The target was a phage head-tail adaptor from Staphylococcaceae.

Target sequence: MAYHFNSRIEIIKEVEGDDDFLPGGGGTVDKTIAKPWADVRTIKGSEYADLGTTVNEYPIRFIIRYREGIENAHFVKYGKRKYNIKSVTNDNGRNQTLTIFAISKFM

Starting minibinder: SEEDLVNWNNPDPQKIYQTLREEVLEKREEHPELGARQIFDALMKELRKDSGEPPDFMEQLRIILRRVVRDLQ

Backbone model:
Amino acid sequence: MAYHFNSRIEIIKEVEGDDDFLPGGGGTVDKTIAKPWADVRTIKGSEYADLGTTVNEYPIRFIIRYREGIENAHFVKYGKRKYNIKSVTNDNGRNQTLTIFAISKFM
Amino acid sequence: SEEDLVNWNNPDPQKIYQTLREEVLEKREEHPELGARQIFDALMKELRKDSGEPPDFMEQLRIILRRVVRDLQ
């Protein structure tokens, strides 16, 4: 299977903000973990039923070269959307590529 | 020549080009004082540090980024 790592994505984690001077506290801020190149695979309509997603969810797959440190608690920023990571699969367990399945509820 | 290392008839380099073009324009907006060489060097440093990509892919990125920066001058 040929991969085309031609899109740049940003993998982030949310951490607590440091700004104590604002009403309501600092909230969360995004910290960049990595900005790898990815093969971005949009989800076709026929695959929606198999994935169990709802009409308001925008699922996507990101295929990147293997790296450690990416977890389901992290997010992917791509195409002006922030996607919640749902799974990270070490493809065939060979430490070559990861498939990141992620969902955004916002356009 | 280094252009022989990139097949511009393939959609992959064209999409990489557009991705890098957006990053160059964004960097120019953030740092209007930087010239073309400084933008190129800054982005290459980021690409090498953040991606963990193999050397042949990094060389492809360098070739394409050089073209992007030239085209935007």

No experiment stands behind the structures or binding outcomes described here; all are computed predictions.

The first round made the replacement I16Y in the binder's first helix, where Ile16 had packed on the target's Asn6 and Trp37. Our model estimated that it greatly diminished binding. The tyrosine kept both contacts and reached the target's Phe5, hydrogen bonding to its backbone, but the binder shifted and its Asp12 lost a hydrogen bond to Asn6. The ring was probably too bulky for the original fit.

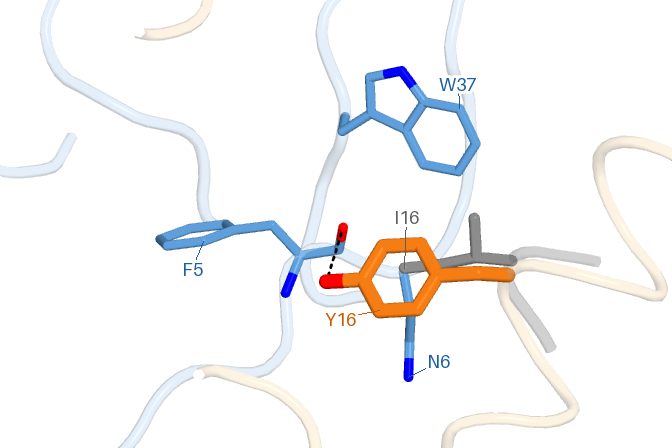
I16Y beside target Phe5, Asn6 and Trp37, with the old side chain gray, the new one orange and target residues blue. These views use one predicted model apiece and draw its polar contacts as dashes; the text counts only contacts that most of the models share.

Next came L61F in the third helix, where the leucine had rested against the target's Trp37. Introduced into this binder, it was a large predicted setback. Phe61 still touched Trp37, but the binder's Phe57 no longer did, and its Ser51 lost a backbone hydrogen bond to the target's Arg67. The larger side chain may have crowded out its neighbor.

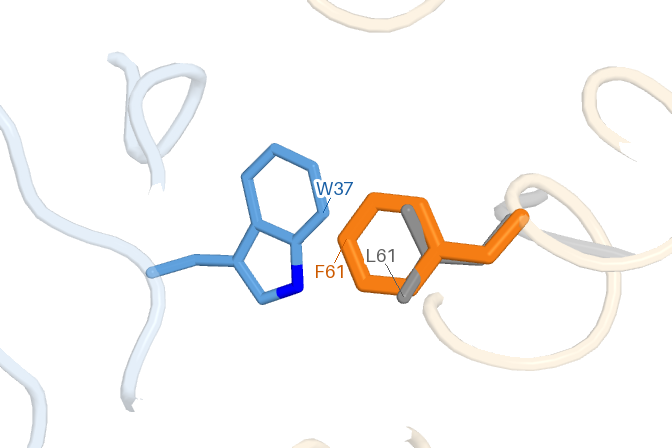
L61F beside target Trp37.

T19V replaced a first-helix threonine that also lay on the target's Trp37. For this variant, the interface was modelled as binding worse. Valine kept that contact, but the pose moved: binder Lys15 lost its hydrogen bond to target Ser7, and Asp12 now bonded to Asn6 through backbone. A methyl in place of the hydroxyl may have fitted poorly near this polar edge.

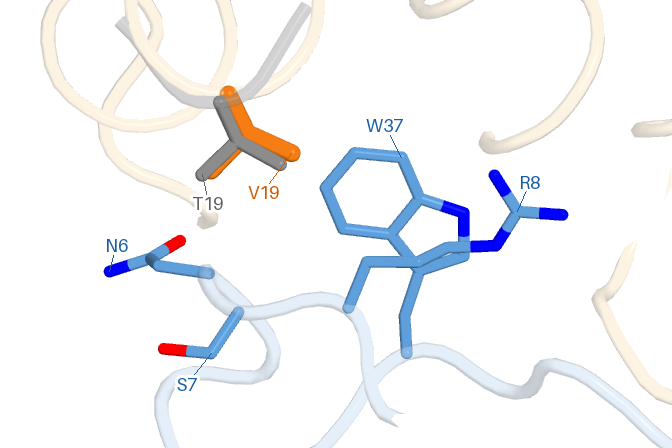
T19V with target Asn6, Ser7, Arg8 and Trp37.

I16D put an acid where the isoleucine had covered the target's Asn6 and Trp37. Carrying it, the binder was expected to bind far worse than the baseline, still the starting design. No reliable complex emerged, plausibly because burying a carboxylate against an indole costs its hydration and returns little.

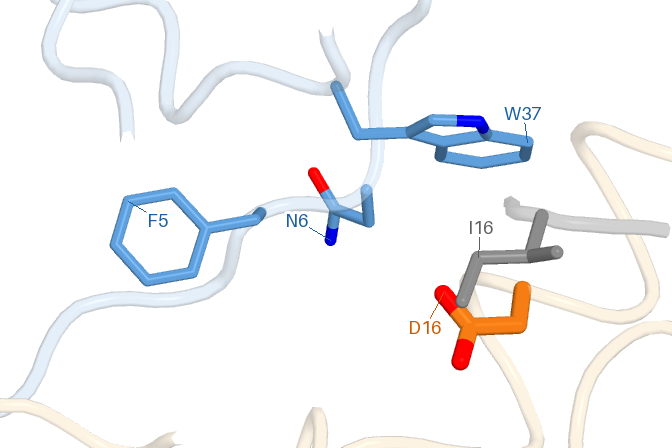
I16D with target Phe5, Asn6 and Trp37.

F57T removed the third-helix aromatic ring that had packed on the target's Trp37. The model suggested that this left affinity much lower than before. It could not place the binder with confidence, and threonine was presumably too short to stand in for the ring.

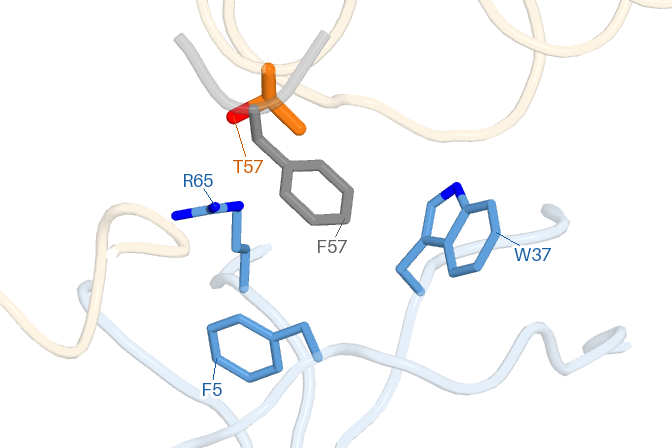
F57T with target Phe5, Trp37 and Arg65.

F57D exchanged the same ring, Trp37's packing partner, for a carboxylate. Against the target, it made for a far worse predicted binder. Asp57 found no lasting contact. The binder slid, bringing its Asp50 to the target's Arg8 and Lys35 while losing hydrogen bonds to Asn6, Ser7 and Arg67. The new polar contacts apparently could not repay the lost aromatic packing.

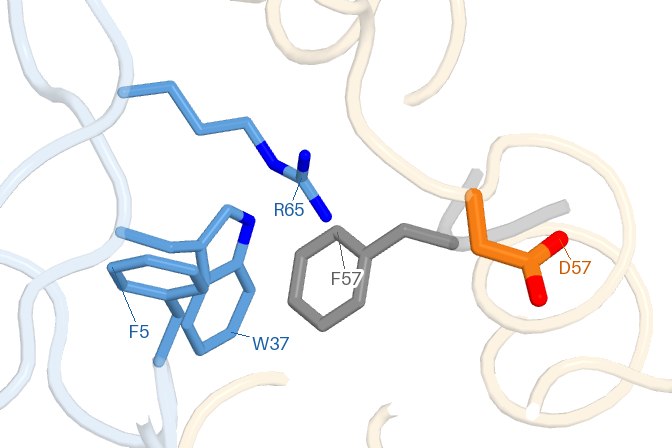
F57D with target Phe5, Trp37 and Arg65.

L47D moved to the second helix, where Leu47 had packed on the target's Trp37. Our model estimated that it diminished binding. Asp47 formed a salt bridge with the target's Arg8 and a hydrogen bond to Trp37, and binder Glu46 paired with target Lys35. However, the pose shifted and the first helix lost its hydrogen bonds to Asn6 and Ser7. The short aspartate may have reached its partners only by pulling the binder out of place.

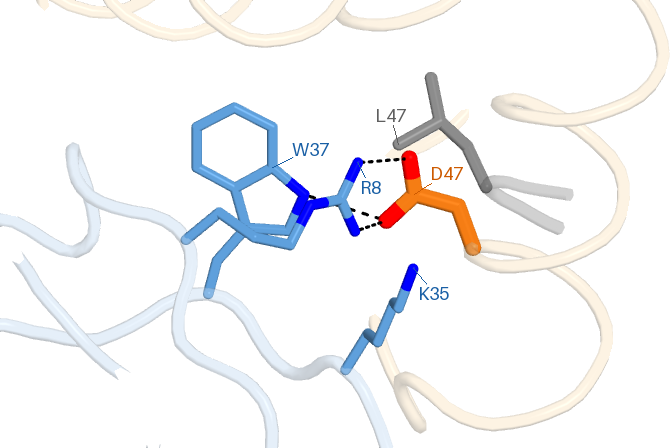
L47D with target Arg8, Lys35 and Trp37.

S51T+F57Y altered both the loop serine whose backbone had bonded to the target's Arg67 and the phenylalanine on its Trp37. The pair was a predicted setback for binding. Tyr57 stayed on Trp37, packed on the target's Arg65 and hydrogen bonded to the backbone of its Phe5, while Thr51 only grazed Arg67. The weakened loop contact could have been responsible, but the two replacements were not tested separately.

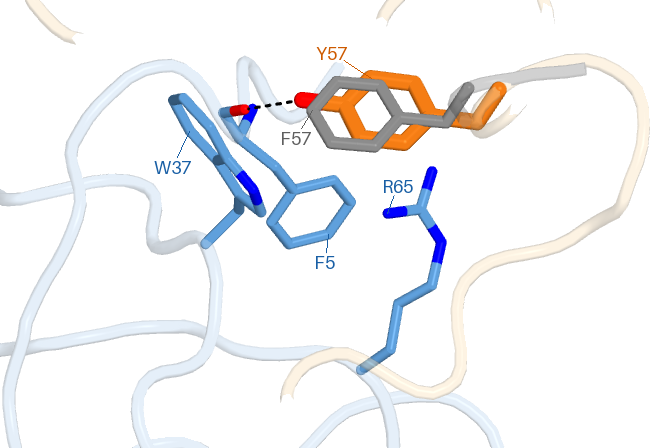
F57Y with target Phe5, Trp37 and Arg65.

F57V offered the target's Trp37 a small hydrophobe in place of the phenyl ring. For this variant, the computed interface bound far worse. No trustworthy pose was found, which suggested that hydrophobicity alone was not enough here and that the ring's reach and flat face mattered.

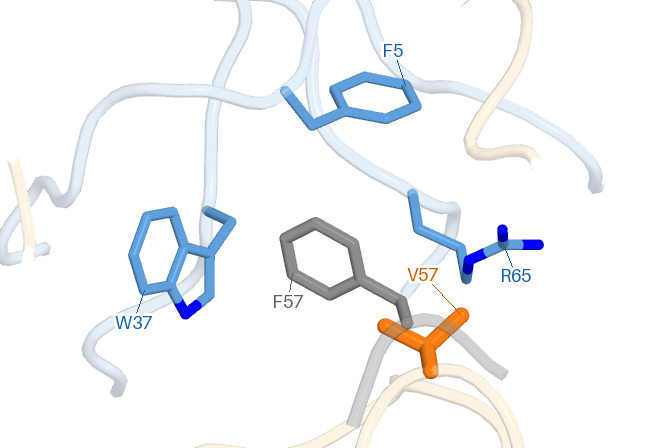
F57V with target Phe5, Trp37 and Arg65.

I16M+L47I changed two binder residues that had packed on the target's Trp37, the first also touching Asn6. Carrying both, the binder was predicted to bind much like the baseline, which was retained. Met16 preserved both contacts, while Ile47 merely brushed Trp37 and the target's Arg8. Binder Thr19 gained a hydrogen bond to the Asn6 backbone, and binder Asp50 met target Lys35, perhaps offsetting the looser packing.

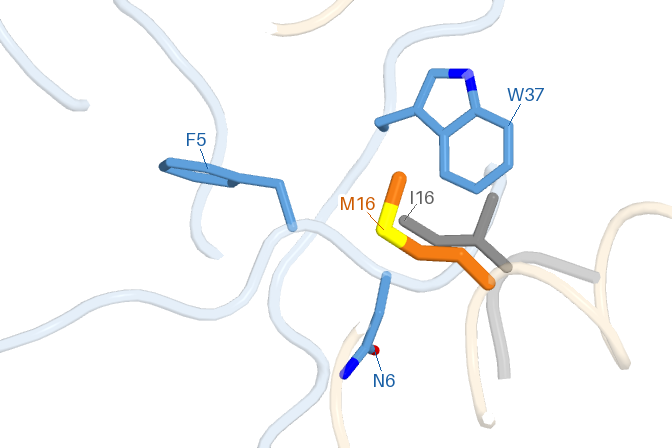
I16M with target Phe5, Asn6 and Trp37.

E53Y replaced a loop glutamate that had packed on the target's Trp37, hydrogen bonded to its backbone and formed a salt bridge with Arg65. The model suggested that affinity ended up far lower. Tyrosine kept the packing and backbone bond but could only lean on Arg65. The binder shifted, bringing in its Trp8 but losing hydrogen bonds to the target's Asn6, Ser7 and Arg67. The charge pair had probably helped hold the pose.

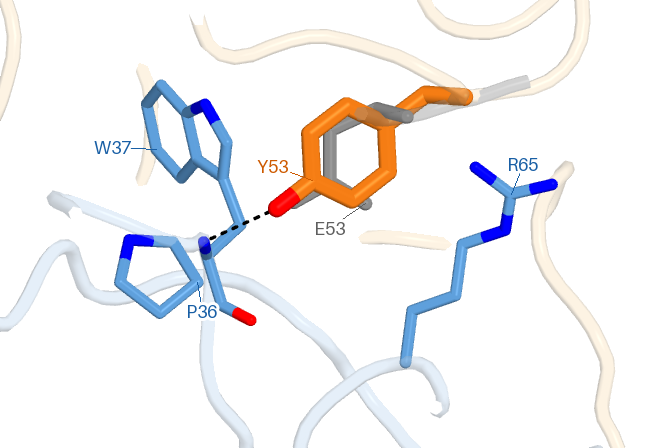
E53Y with target Pro36, Trp37 and Arg65.

I16T+L61I changed two side chains on the target's Trp37, of which Ile16 had also touched Asn6. Together they made for a much worse binder in the prediction. Both still met Trp37, but Thr16 let go of Asn6, and the binder moved. Despite new contacts elsewhere, it lost the Asp12 and Lys15 hydrogen bonds and Glu23's salt bridge to target Arg8. Either replacement might have distorted the packing around the indole.

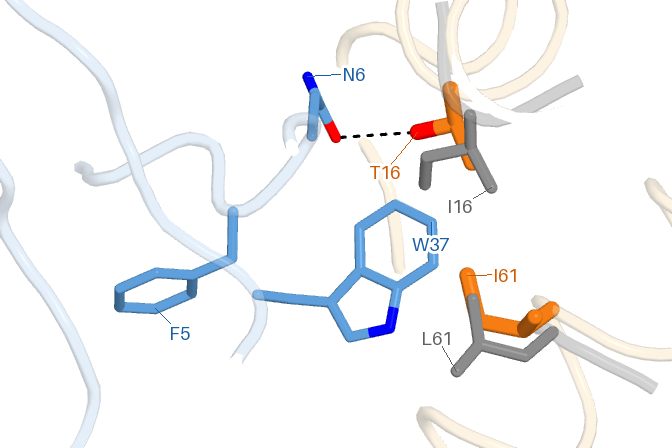
I16T and L61I with target Phe5, Asn6 and Trp37.

P13V replaced a proline early in the first helix that had made no steady contact with the target. Our model estimated that it boosted binding, and this variant became the baseline. Valine made no steady contact either, so the contacts did not explain the gain. An effect on the helix carrying the binder's Asp12, Lys15 and Ile16 was one possibility.

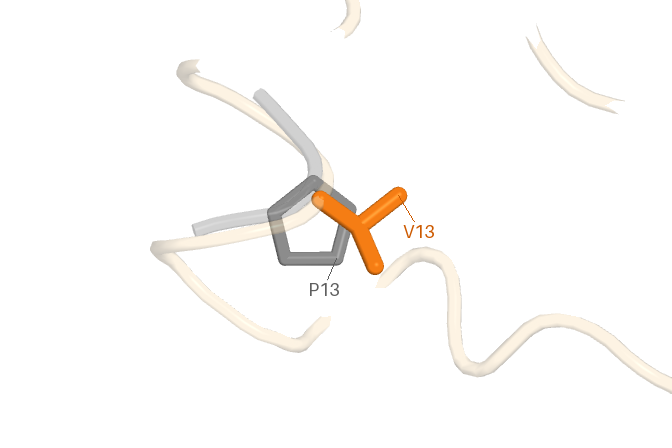
P13V, with no target residue close enough to be drawn.

On that background, I16V+E23H shortened the isoleucine on the target's Asn6 and Trp37 and replaced the glutamate paired with its Arg8. Introduced together, they were a predicted setback. Val16 kept both contacts, whereas His23 only packed on Arg8. Loss of the salt bridge was the likelier cause, though neither replacement was isolated.

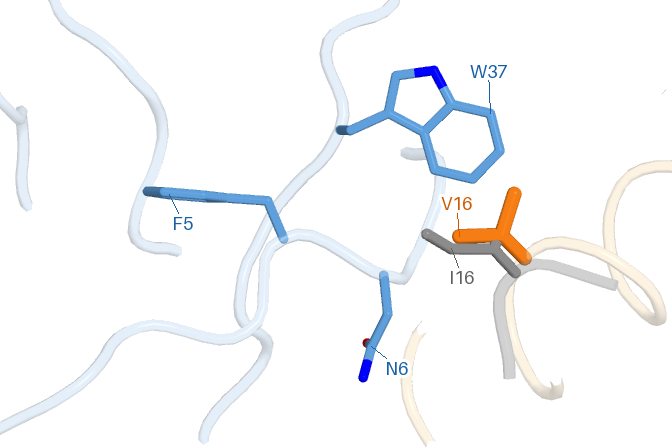
I16V with target Phe5, Asn6 and Trp37.

D50L+F57T changed a second-helix aspartate that had touched the target's Ala34, along with the phenylalanine on its Trp37. For this variant, the interface was expected to bind far worse. No dependable pose resulted. Since F57T alone had done the same in the starting design, the round said little about Leu50.

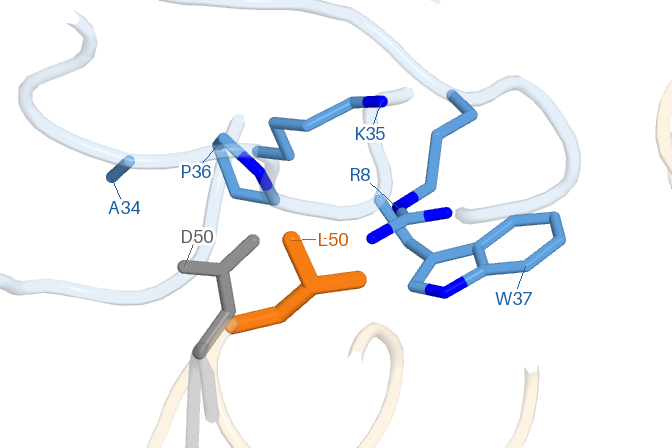
D50L, laid onto the earlier design's pose, with target Arg8, Ala34, Lys35 and Trp37.

I16L+E23K swapped the isoleucine on the target's Asn6 and Trp37 for its isomer and reversed the charge facing its Arg8. Carrying these, the binder was predicted to fall far below the baseline. Its placement was too uncertain to read contacts from. Repulsion between Lys23 and Arg8 was a natural suspect, although the leucine could have contributed.

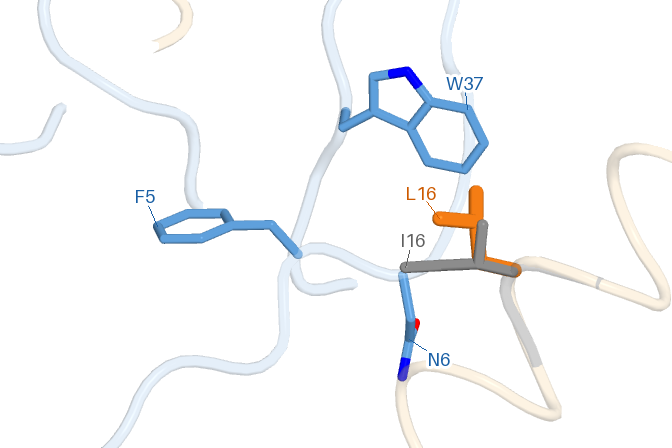
I16L, laid onto the earlier design's pose, with target Phe5, Asn6 and Trp37.

T19A trimmed the threonine lying on the target's Trp37. The model suggested that affinity stayed about where it was, and the baseline kept Thr19. Alanine still touched Trp37. The hydroxyl thus seemed dispensable, and valine's earlier trouble more likely came from its extra methyl.

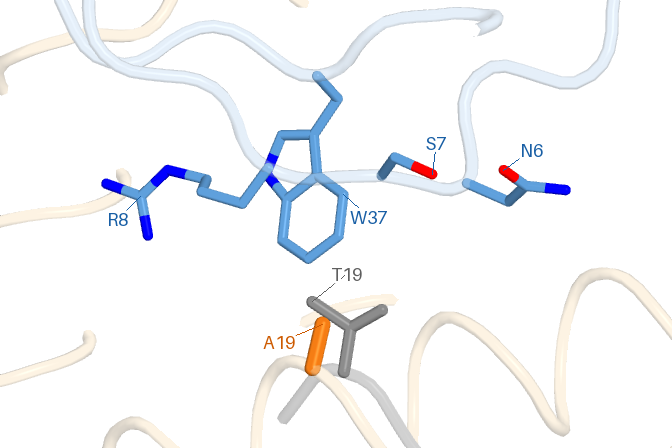
T19A with target Asn6, Ser7, Arg8 and Trp37.

L47E+D50L replaced the second-helix leucine on the target's Trp37 and the aspartate on its Ala34. The pair made for a better predicted binder and became the baseline. Glu47 formed a salt bridge with the target's Arg8 and a hydrogen bond to Trp37. Leu50 packed on Ala34 and Lys35, with a backbone-to-backbone hydrogen bond to the latter. Binder Glu46 also paired with Lys35, and Phe57 reached target Arg65. Unlike Asp47, the longer glutamate met its partners with the first helix's hydrogen bonds intact, perhaps through its extra reach, though credit could not be divided between the replacements.

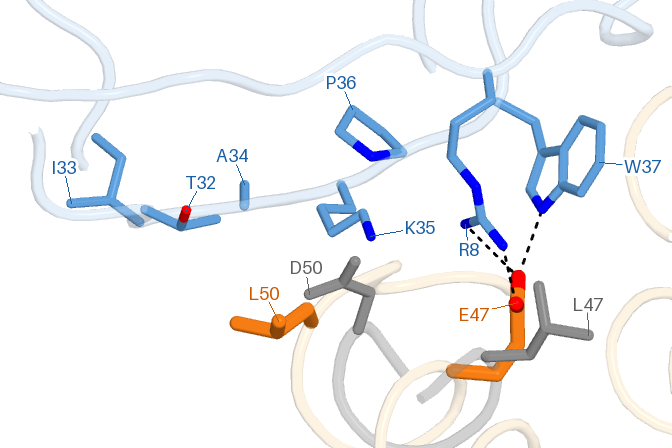
L47E and D50L with target Arg8, Ala34, Lys35 and Trp37.

I16A then cut back the isoleucine on the target's Asn6 and Trp37. Our model estimated that binding was essentially unchanged, and the baseline kept Ile16. Alanine touched only Trp37. Binder Thr19 gained contact with target Arg8, while binder Asp12 and Leu50 lost packing on Asn6 and Ala34, respectively. At least on this background, the position seemed to need little bulk.

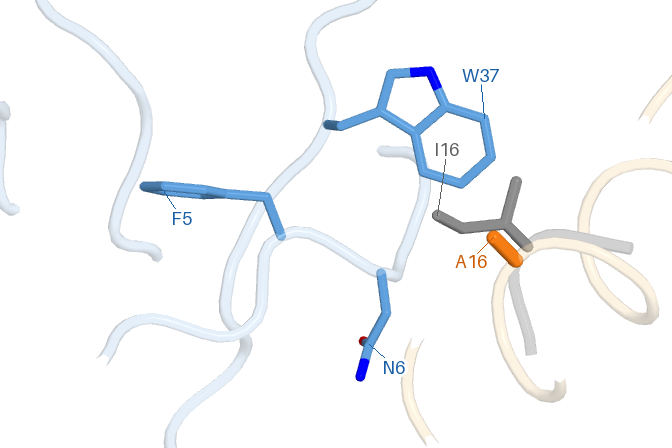
I16A with target Phe5, Asn6 and Trp37.

The best design overall was P13V+L47E+D50L, predicted to bind far better than the start, with a confidently modelled interface.

Final sequence: SEEDLVNWNNPDVQKIYQTLREEVLEKREEHPELGARQIFDALMKEERKLSGEPPDFMEQLRIILRRVVRDLQ

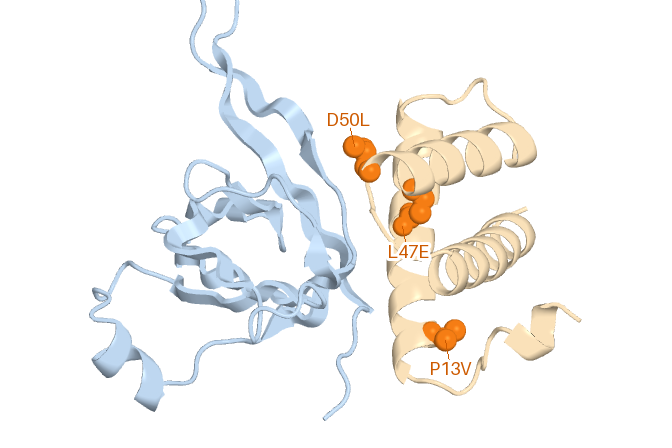
The final complex, with the target pale blue, the binder pale orange and side chains that differ from the start as orange spheres.

The predictions favored a binder that surrounded the target's Trp37 with close-fitting, mostly nonpolar side chains, here Ile16, Thr19, Leu20, Phe57 and Leu61. Position 57 did best with phenylalanine and poorly with small residues, while phenylalanine at 61 was disfavored. Position 16 accepted alanine or, in a pair, methionine, but not tyrosine or aspartate. Position 19 accepted alanine but not valine.

Around that center, the predictions favored acids facing the target's basic residues: Glu23 and Glu47 at Arg8, Glu46 at Lys35 and Glu53 at Arg65. Glu47 was favored in combination with Leu50 over the target's Ala34 and Lys35, and valine was preferred to proline at 13, away from the target. The changes to avoid were those that removed the charge at 23 or 53, or that won new contacts at the cost of the hydrogen bonds from binder Asp12, Lys15 and Ser51 to the target's Asn6, Ser7 and Arg67.